Designing a minibinder for a Streptosporangiales thioredoxin

The target is thioredoxin from Streptosporangiales.

Target sequence: MATIEVTEKNFNDIADKGIVLLDFWAEWCPPCKKFGPIFEQASDKHDDVTFGKIDTDAEQGLAQGFDITSIPTLMAIRDGIVVFAQAGAIPAPALEDLIRQVRALDMDAIRAELAEEMKQQQG

Starting binder sequence: SSWKLFFLEQAMYKVLMARGEERRRLERRFKRMARRYLREAPNERERRAIRELAERIARLLGIEFDENAPDD

All structures and outcomes here are computed predictions, untested by experiment.

Problem. The starting binder is the first template, the design to beat. In its first helix, Phe7 touches target Phe11, Leu62, Gly65 and Phe66. What does Phe7→Val do?

Solution. The candidate is a far better predicted binder and becomes the template. Val7 keeps only target Gly65 and Phe66, which suggests the ring was too bulky here.

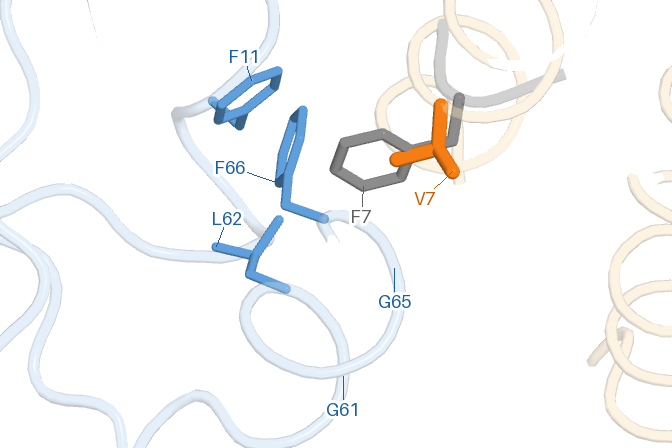
Phe7→Val, old side chain gray and new orange, with target Phe11, Leu62, Gly65 and Phe66 in blue. In every panel, a dashed line is a polar contact in that particular model; a bond that most other predictions lack is treated as absent in the text.

Problem. Binder Ser2 hydrogen-bonds to target Asn12, Phe6 lies against target Phe11, Ala15, Phe66, Ile77 and Gly80, and third-helix Leu60 meets target Met118. How does Ser2→Asn + Phe6→Tyr + Leu60→Phe fare?

Solution. It is a far poorer predicted binder, although Phe60 adds target Gln121 and Gln122. Asn2 only grazes target Asn12. Tyr6 bonds to the target's Gly80 backbone but loses Ala15 and Ile77, so its hydroxyl may suit this nonpolar patch badly.

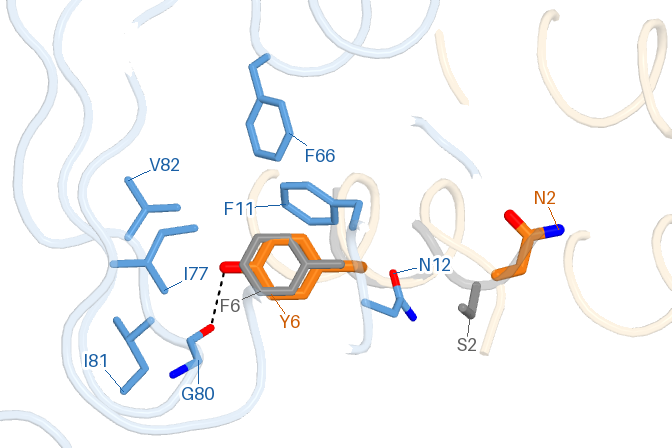
Ser2→Asn + Phe6→Tyr near target Phe11, Asn12, Phe66 and Gly80.

Problem. Along the binder's first helix, Tyr13 touches target Ile81 and Leu114, and Met17 touches target Glu113 and Leu114. What follows from Tyr13→Leu + Met17→Arg?

Solution. The result is a poorer predicted binder. Leu13 retains only target Leu114, which Arg17 merely brushes. Reduced nonpolar packing at either position could be responsible.

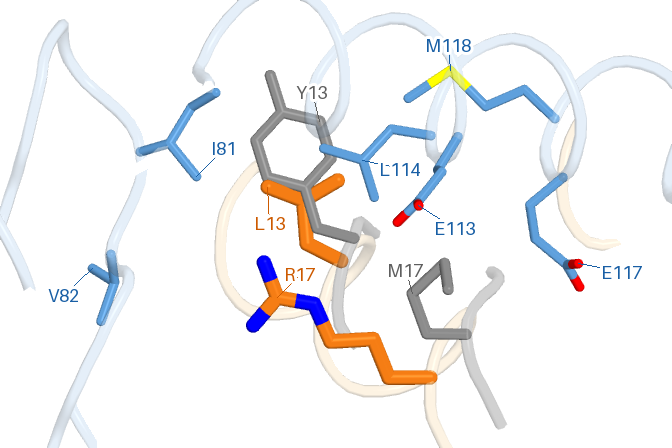
Tyr13→Leu + Met17→Arg near target Ile81, Glu113 and Leu114.

Problem. Binder Leu16 rests against target Glu117, Met118 and Gln121, and second-helix Arg23 hydrogen-bonds to that glutamine. What about Leu16→His + Arg23→Asn?

Solution. This is a far poorer predicted binder. His16 hydrogen-bonds to target Glu117 and Gln121, but Asn23 loses contact, binder Met17 loses its packing, and binder Gln10 releases the target's Gly80 backbone. The new polar bonds apparently cannot cover these losses.

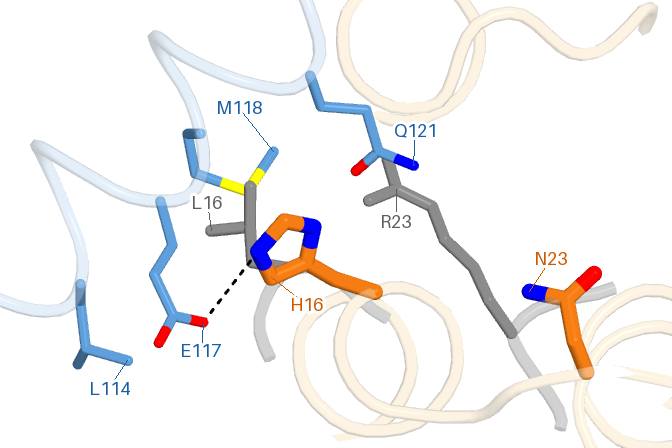
Leu16→His + Arg23→Asn near target Glu117, Met118 and Gln121.

Problem. Early in the first helix, binder Trp3 covers target Glu8, Phe11, Gly61 and Leu62, and its backbone bonds to target Asn12. What does Trp3→Ile do?

Solution. It gives a far poorer predicted binder that cannot be placed reliably on the target. Isoleucine is nonpolar too, so the breadth of the indole ring probably matters.

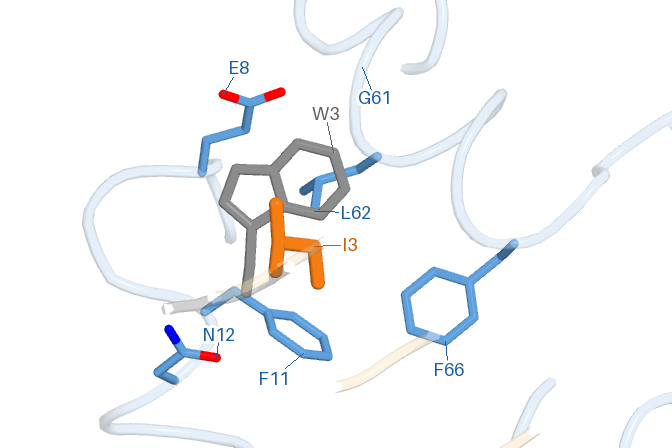
Trp3→Ile near target Glu8, Phe11, Gly61 and Leu62.

Problem. Binder Arg23 hydrogen-bonds to target Gln121. How does Arg23→His compare?

Solution. The candidate is about as good a predicted binder, and the template stays. His23 scarcely reaches target Gln121, so that bond seems dispensable. This casts suspicion on His16 in the earlier pair.

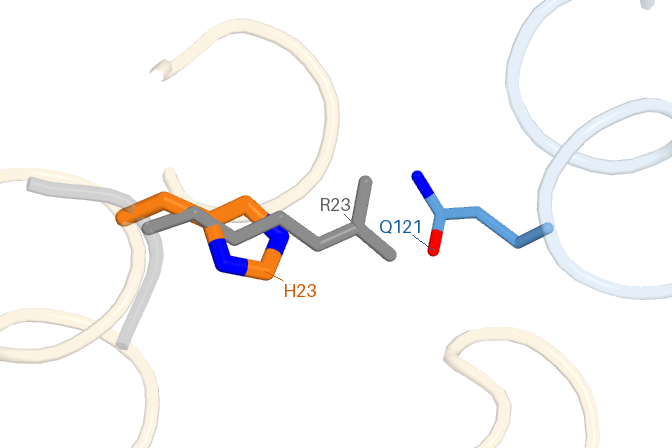
Arg23→His beside target Gln121.

Problem. Binder Gln10, in the first helix, hydrogen-bonds to the target backbone at Gly80 and Val82. Binder Leu60 touches target Met118, while Asp71 in the binder's tail has no lasting partner. What comes of Gln10→Asn + Leu60→Lys + Asp71→Asn?

Solution. A better predicted binder emerges and becomes the template. The substituted positions keep the same contacts, while binder Leu16 shifts from target Gln121 to Leu114. The shorter Asn10 may hold its bonds with less flexibility, but no substitution can be credited separately.

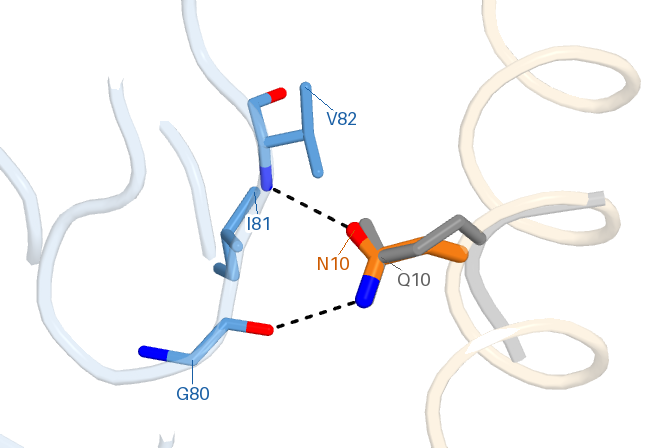
Gln10→Asn near target Gly80, Ile81 and Val82.

Problem. The binder's Ser1 has no regular target partner, and second-helix Met33 touches target Gly65. What does Ser1→Glu + Met33→Leu do?

Solution. It yields a comparable predicted binder and is not kept. Glu1 stays free, Leu33 only skims target Gly65, and binder Trp3 loses its backbone bond to target Asn12. These contacts appear to matter little.

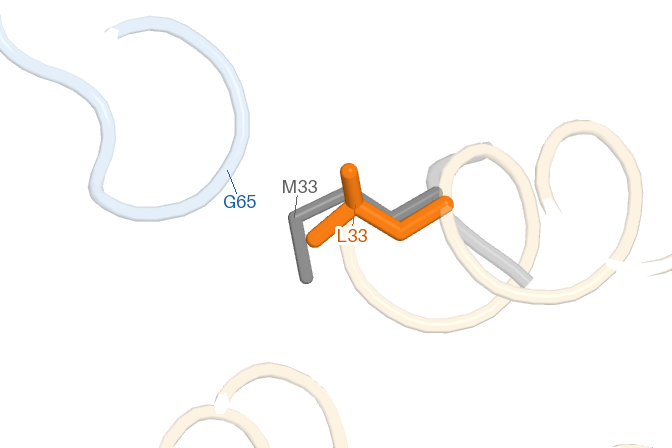
Met33→Leu beside target Gly65.

Problem. Binder Phe6 occupies the patch around target Phe11 and Phe66, Asn10 bonds to target Gly80 and Val82, and Met12 touches target Met118. How does Phe6→Ile + Asn10→Gln + Met12→Phe fare?

Solution. The candidate is a far poorer predicted binder, with no dependable placement. Earlier templates accommodated Gln10, so removing the ring at 6 or adding one at 12 is the likelier cause.

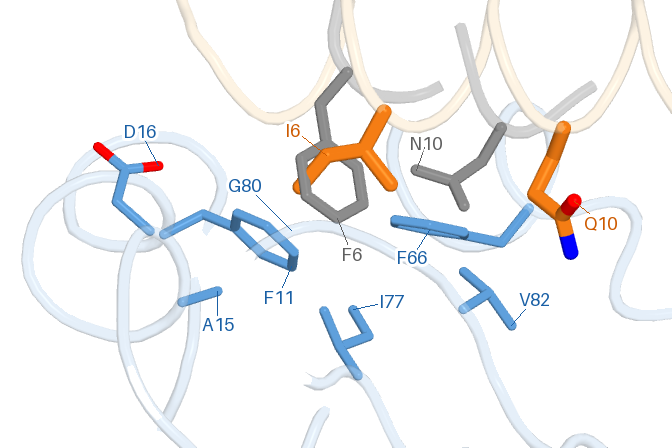
Phe6→Ile + Asn10→Gln near target Phe11, Phe66, Gly80 and Val82.

Problem. Binder Ser2 hydrogen-bonds to target Asn12. Second-helix Arg29 forms a salt bridge with target Asp67 and bonds to the target backbone at Gln64 and Gly65. What about Ser2→Pro + Arg29→Leu?

Solution. This makes a far poorer predicted binder. Pro2 still touches target Asn12 and Leu29 target Asp67, but their hydrogen bonds and salt bridge vanish. Nonpolar side chains probably leave these polar partners unsatisfied.

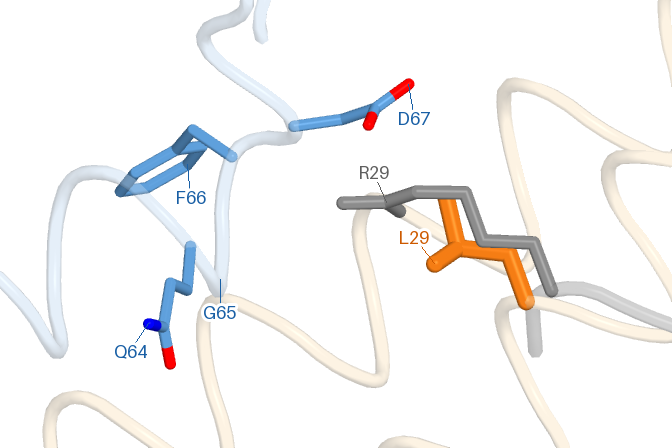
Arg29→Leu near target Gln64, Gly65 and Asp67.

Problem. Neither Ala11 nor Val15, in the binder's first helix, consistently touches the target. What does Ala11→Leu + Val15→Ala do?

Solution. It produces a better predicted binder, the new template. Both positions stay off the target, while binder Arg25 gains a salt bridge to target Asp67 and binder Met33 leaves target Gly65. Direct contacts do not explain the gain; the binder's helices may settle together differently.

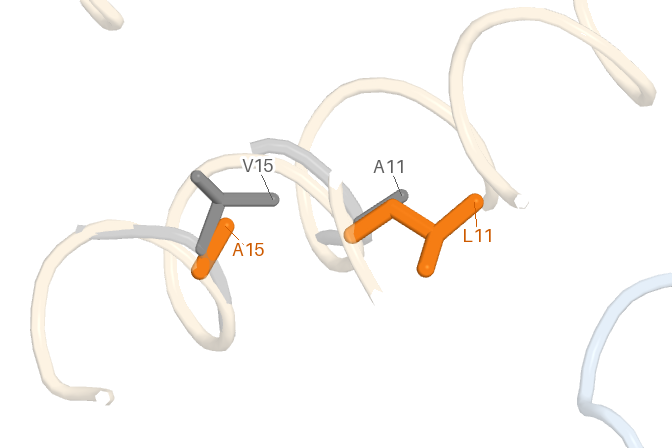
Ala11→Leu + Val15→Ala, with no target residue near enough to draw.

Problem. Binder Leu11 and second-helix Leu38 lie off the interface, and Lys60 touches target Met118. What follows from Leu11→Ala + Leu38→Ile + Lys60→Gln?

Solution. Predicted binding is about unchanged, so the template stands. Ala11 and Ile38 remain uninvolved, Gln60 keeps target Met118, and binder Arg29 gains a bond to the target's Gly65 backbone. Leu11 therefore seems inessential, though the other substitutions could mask its loss.

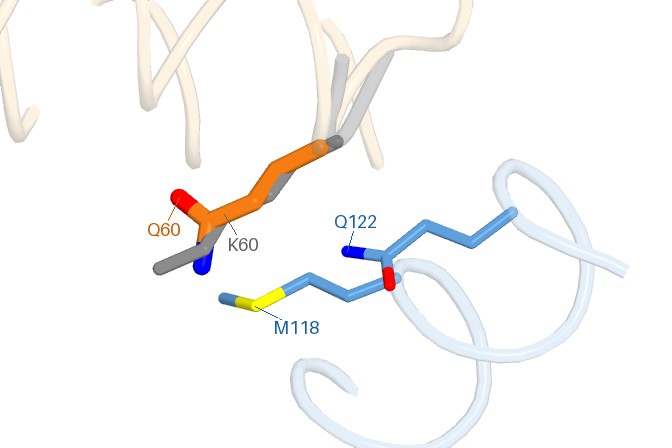
Lys60→Gln near target Met118 and Gln122.

Problem. Binder Trp3 covers the patch around target Phe11 and Leu62, Met17 touches target Glu113 and Leu114, and Arg29 pairs with target Asp67. How does Trp3→Gly + Met17→Val + Arg29→Ile fare?

Solution. It is a far poorer predicted binder whose position on the target is uncertain. Losing the indole may suffice, as with Ile3, though the other substitutions could contribute.

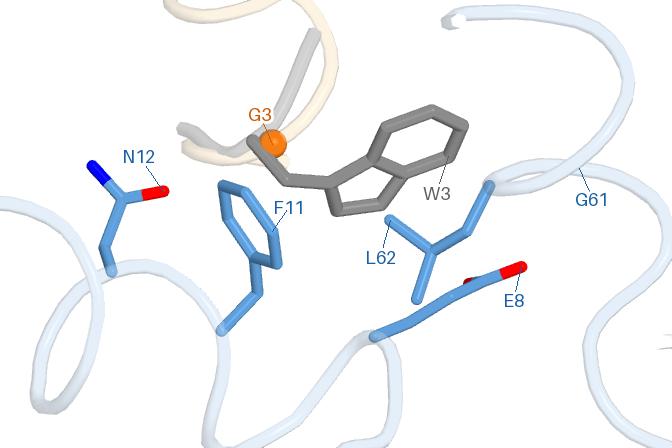
Trp3→Gly, laid onto the template's pose, near target Glu8, Phe11 and Leu62.

Problem. Binder Trp3 covers that same patch, Asn10 bonds to target Gly80 and Val82, and second-helix Arg25 pairs with target Asp67. What about Trp3→Gln + Asn10→Ser + Arg25→Tyr?

Solution. Again the candidate is a far poorer predicted binder without a trustworthy placement. The missing tryptophan is the recurring suspect, but serine's shorter reach and the lost charge may also count.

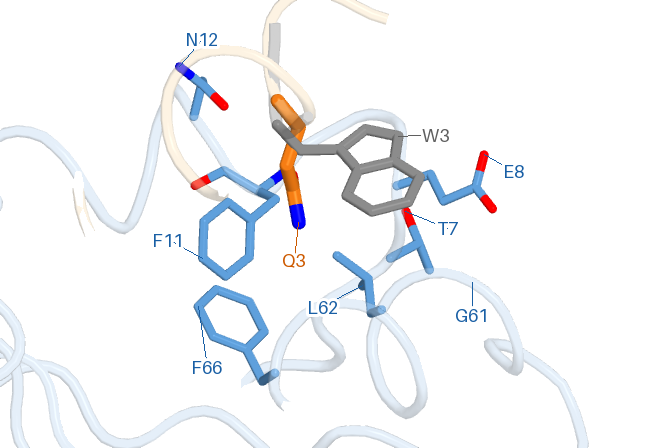
Trp3→Gln, laid onto the template's pose, near target Glu8, Phe11 and Leu62.

Problem. Binder Met33 now touches target Gln64. In the third helix, Lys60 meets target Met118 and Leu61 grazes target Gln121. What does Met33→Arg + Lys60→Arg + Leu61→Gln do?

Solution. It gives a poorer predicted binder. Arg60 keeps target Met118, Gln61 makes only glancing contact, and Arg33 bonds to the target's Gly65 backbone and Asp67. However, binder Arg25 loses target Asp67, Arg29 loses target Gln64, and Met12 loses target Met118. Arg33 may simply compete with the arginines already there.

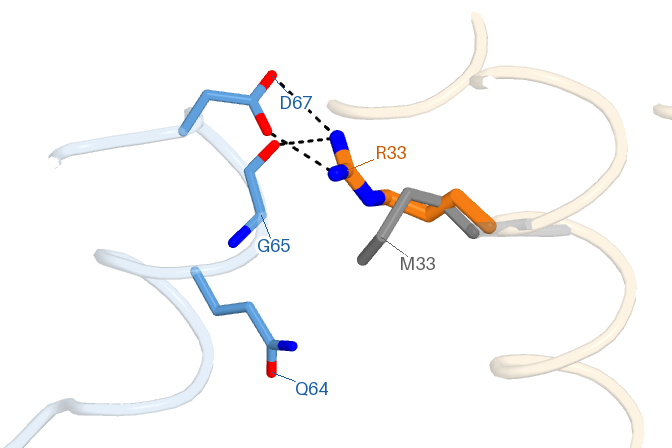
Met33→Arg near target Gln64, Gly65 and Asp67.

Problem. Binder Met17 lies against target Glu113 and Leu114. How does Met17→Asn compare?

Solution. This substitution alone makes a far poorer predicted binder. Asn17 just brushes target Leu114 and Glu117, binder Asn10 loses its bonds to the target backbone, and Tyr13 leaves target Ile81. Methionine's long nonpolar chain probably helps seat this stretch of helix.

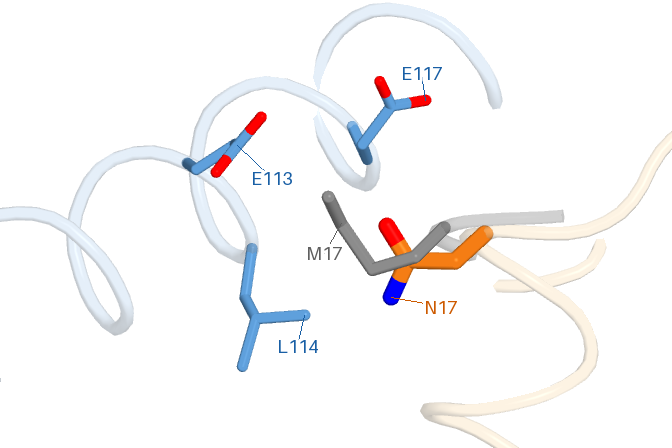
Met17→Asn near target Glu113, Leu114 and Glu117.

Problem. Binder Tyr13 touches target Ile81 and Leu114. What happens when Tyr13→Phe removes its hydroxyl?

Solution. A poorer predicted binder results. Phe13 keeps target Leu114 but, like Leu13, loses Ile81. Binder Phe6 gains target Val82, while Asn10 loses its bonds to the target backbone. The hydroxyl may help align the helix with the target's strand.

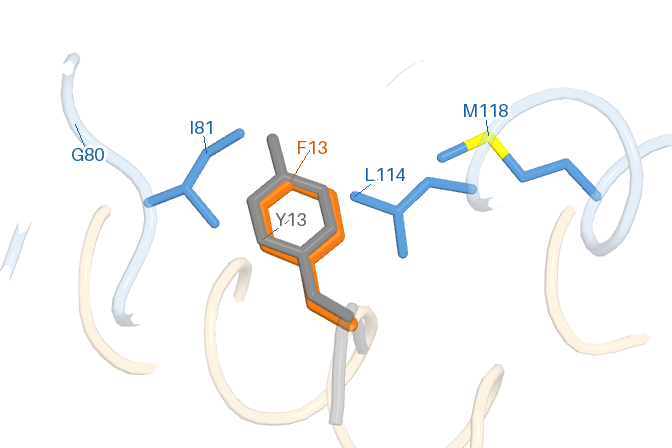
Tyr13→Phe near target Gly80, Ile81 and Leu114.

Problem. Binder Met17 touches target Glu113 and Leu114, loop residue Arg19 forms a salt bridge with target Glu117, and second-helix Arg36 hydrogen-bonds to target Gln64. What comes of Met17→Tyr + Arg19→Tyr + Arg36→Gln?

Solution. The candidate is a poorer predicted binder. Tyr17 and Gln36 keep those partners, but Tyr19 disengages and binder Asn10 loses its bonds to the target backbone. The lost charge pair or extra bulk at 17 could be responsible.

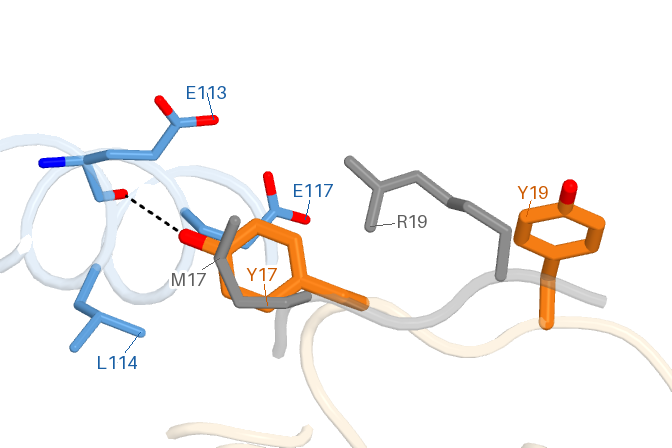
Met17→Tyr + Arg19→Tyr near target Glu113, Leu114 and Glu117.

Problem. Binder Leu16 sits against target Leu114, Glu117 and Met118. What does Leu16→Tyr do?

Solution. It makes a poorer predicted binder. Tyr16 keeps target Glu117 and Met118 but trades Leu114 for Gln121. As with histidine, a ring bearing polar groups seems less suitable here than leucine.

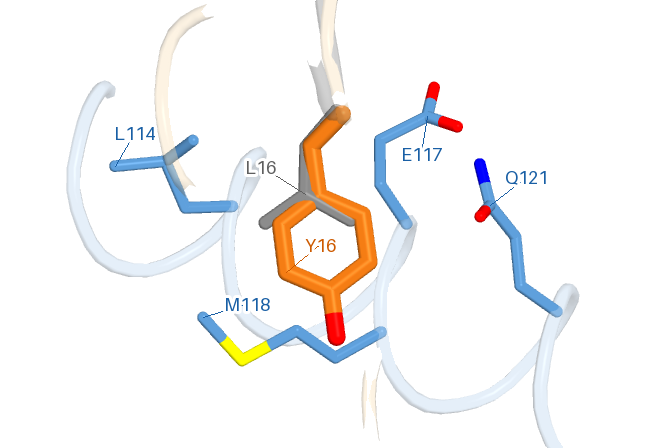
Leu16→Tyr near target Leu114, Glu117, Met118 and Gln121.

The best design carries Phe7→Val + Gln10→Asn + Ala11→Leu + Val15→Ala + Leu60→Lys + Asp71→Asn. It is a far better predicted binder than the start, with a confidently modelled interface.

Final binder sequence: SSWKLFVLENLMYKALMARGEERRRLERRFKRMARRYLREAPNERERRAIRELAERIARKLGIEFDENAPND

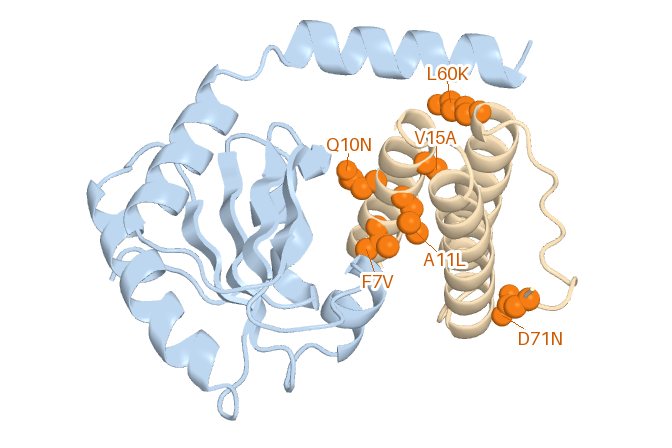
The final complex, target pale blue and binder pale orange, with side chains that differ from the start as orange spheres.

The predictions favor an interface carried by the binder's first helix. The surface around target Phe11, Leu62 and Phe66 suits a broad tryptophan at 3, a small valine at 7 and probably phenylalanine at 6. An amide at 10 reaches the target backbone at Gly80 and Val82, while binder Tyr13, Leu16 and Met17 supply largely nonpolar packing around target Leu114. Binder arginines at 19, 25 and 29 complement target Glu117 and Asp67, although none is tested alone.

Binder positions 1, 23 and 60 appear more tolerant. The predictions argue against replacing Trp3, restoring the bulky ring at 7, removing the hydroxyl at 13, or putting polar side chains at 16 and 17. They also disfavor gaining hydrogen bonds or salt bridges at the expense of contacts already in place.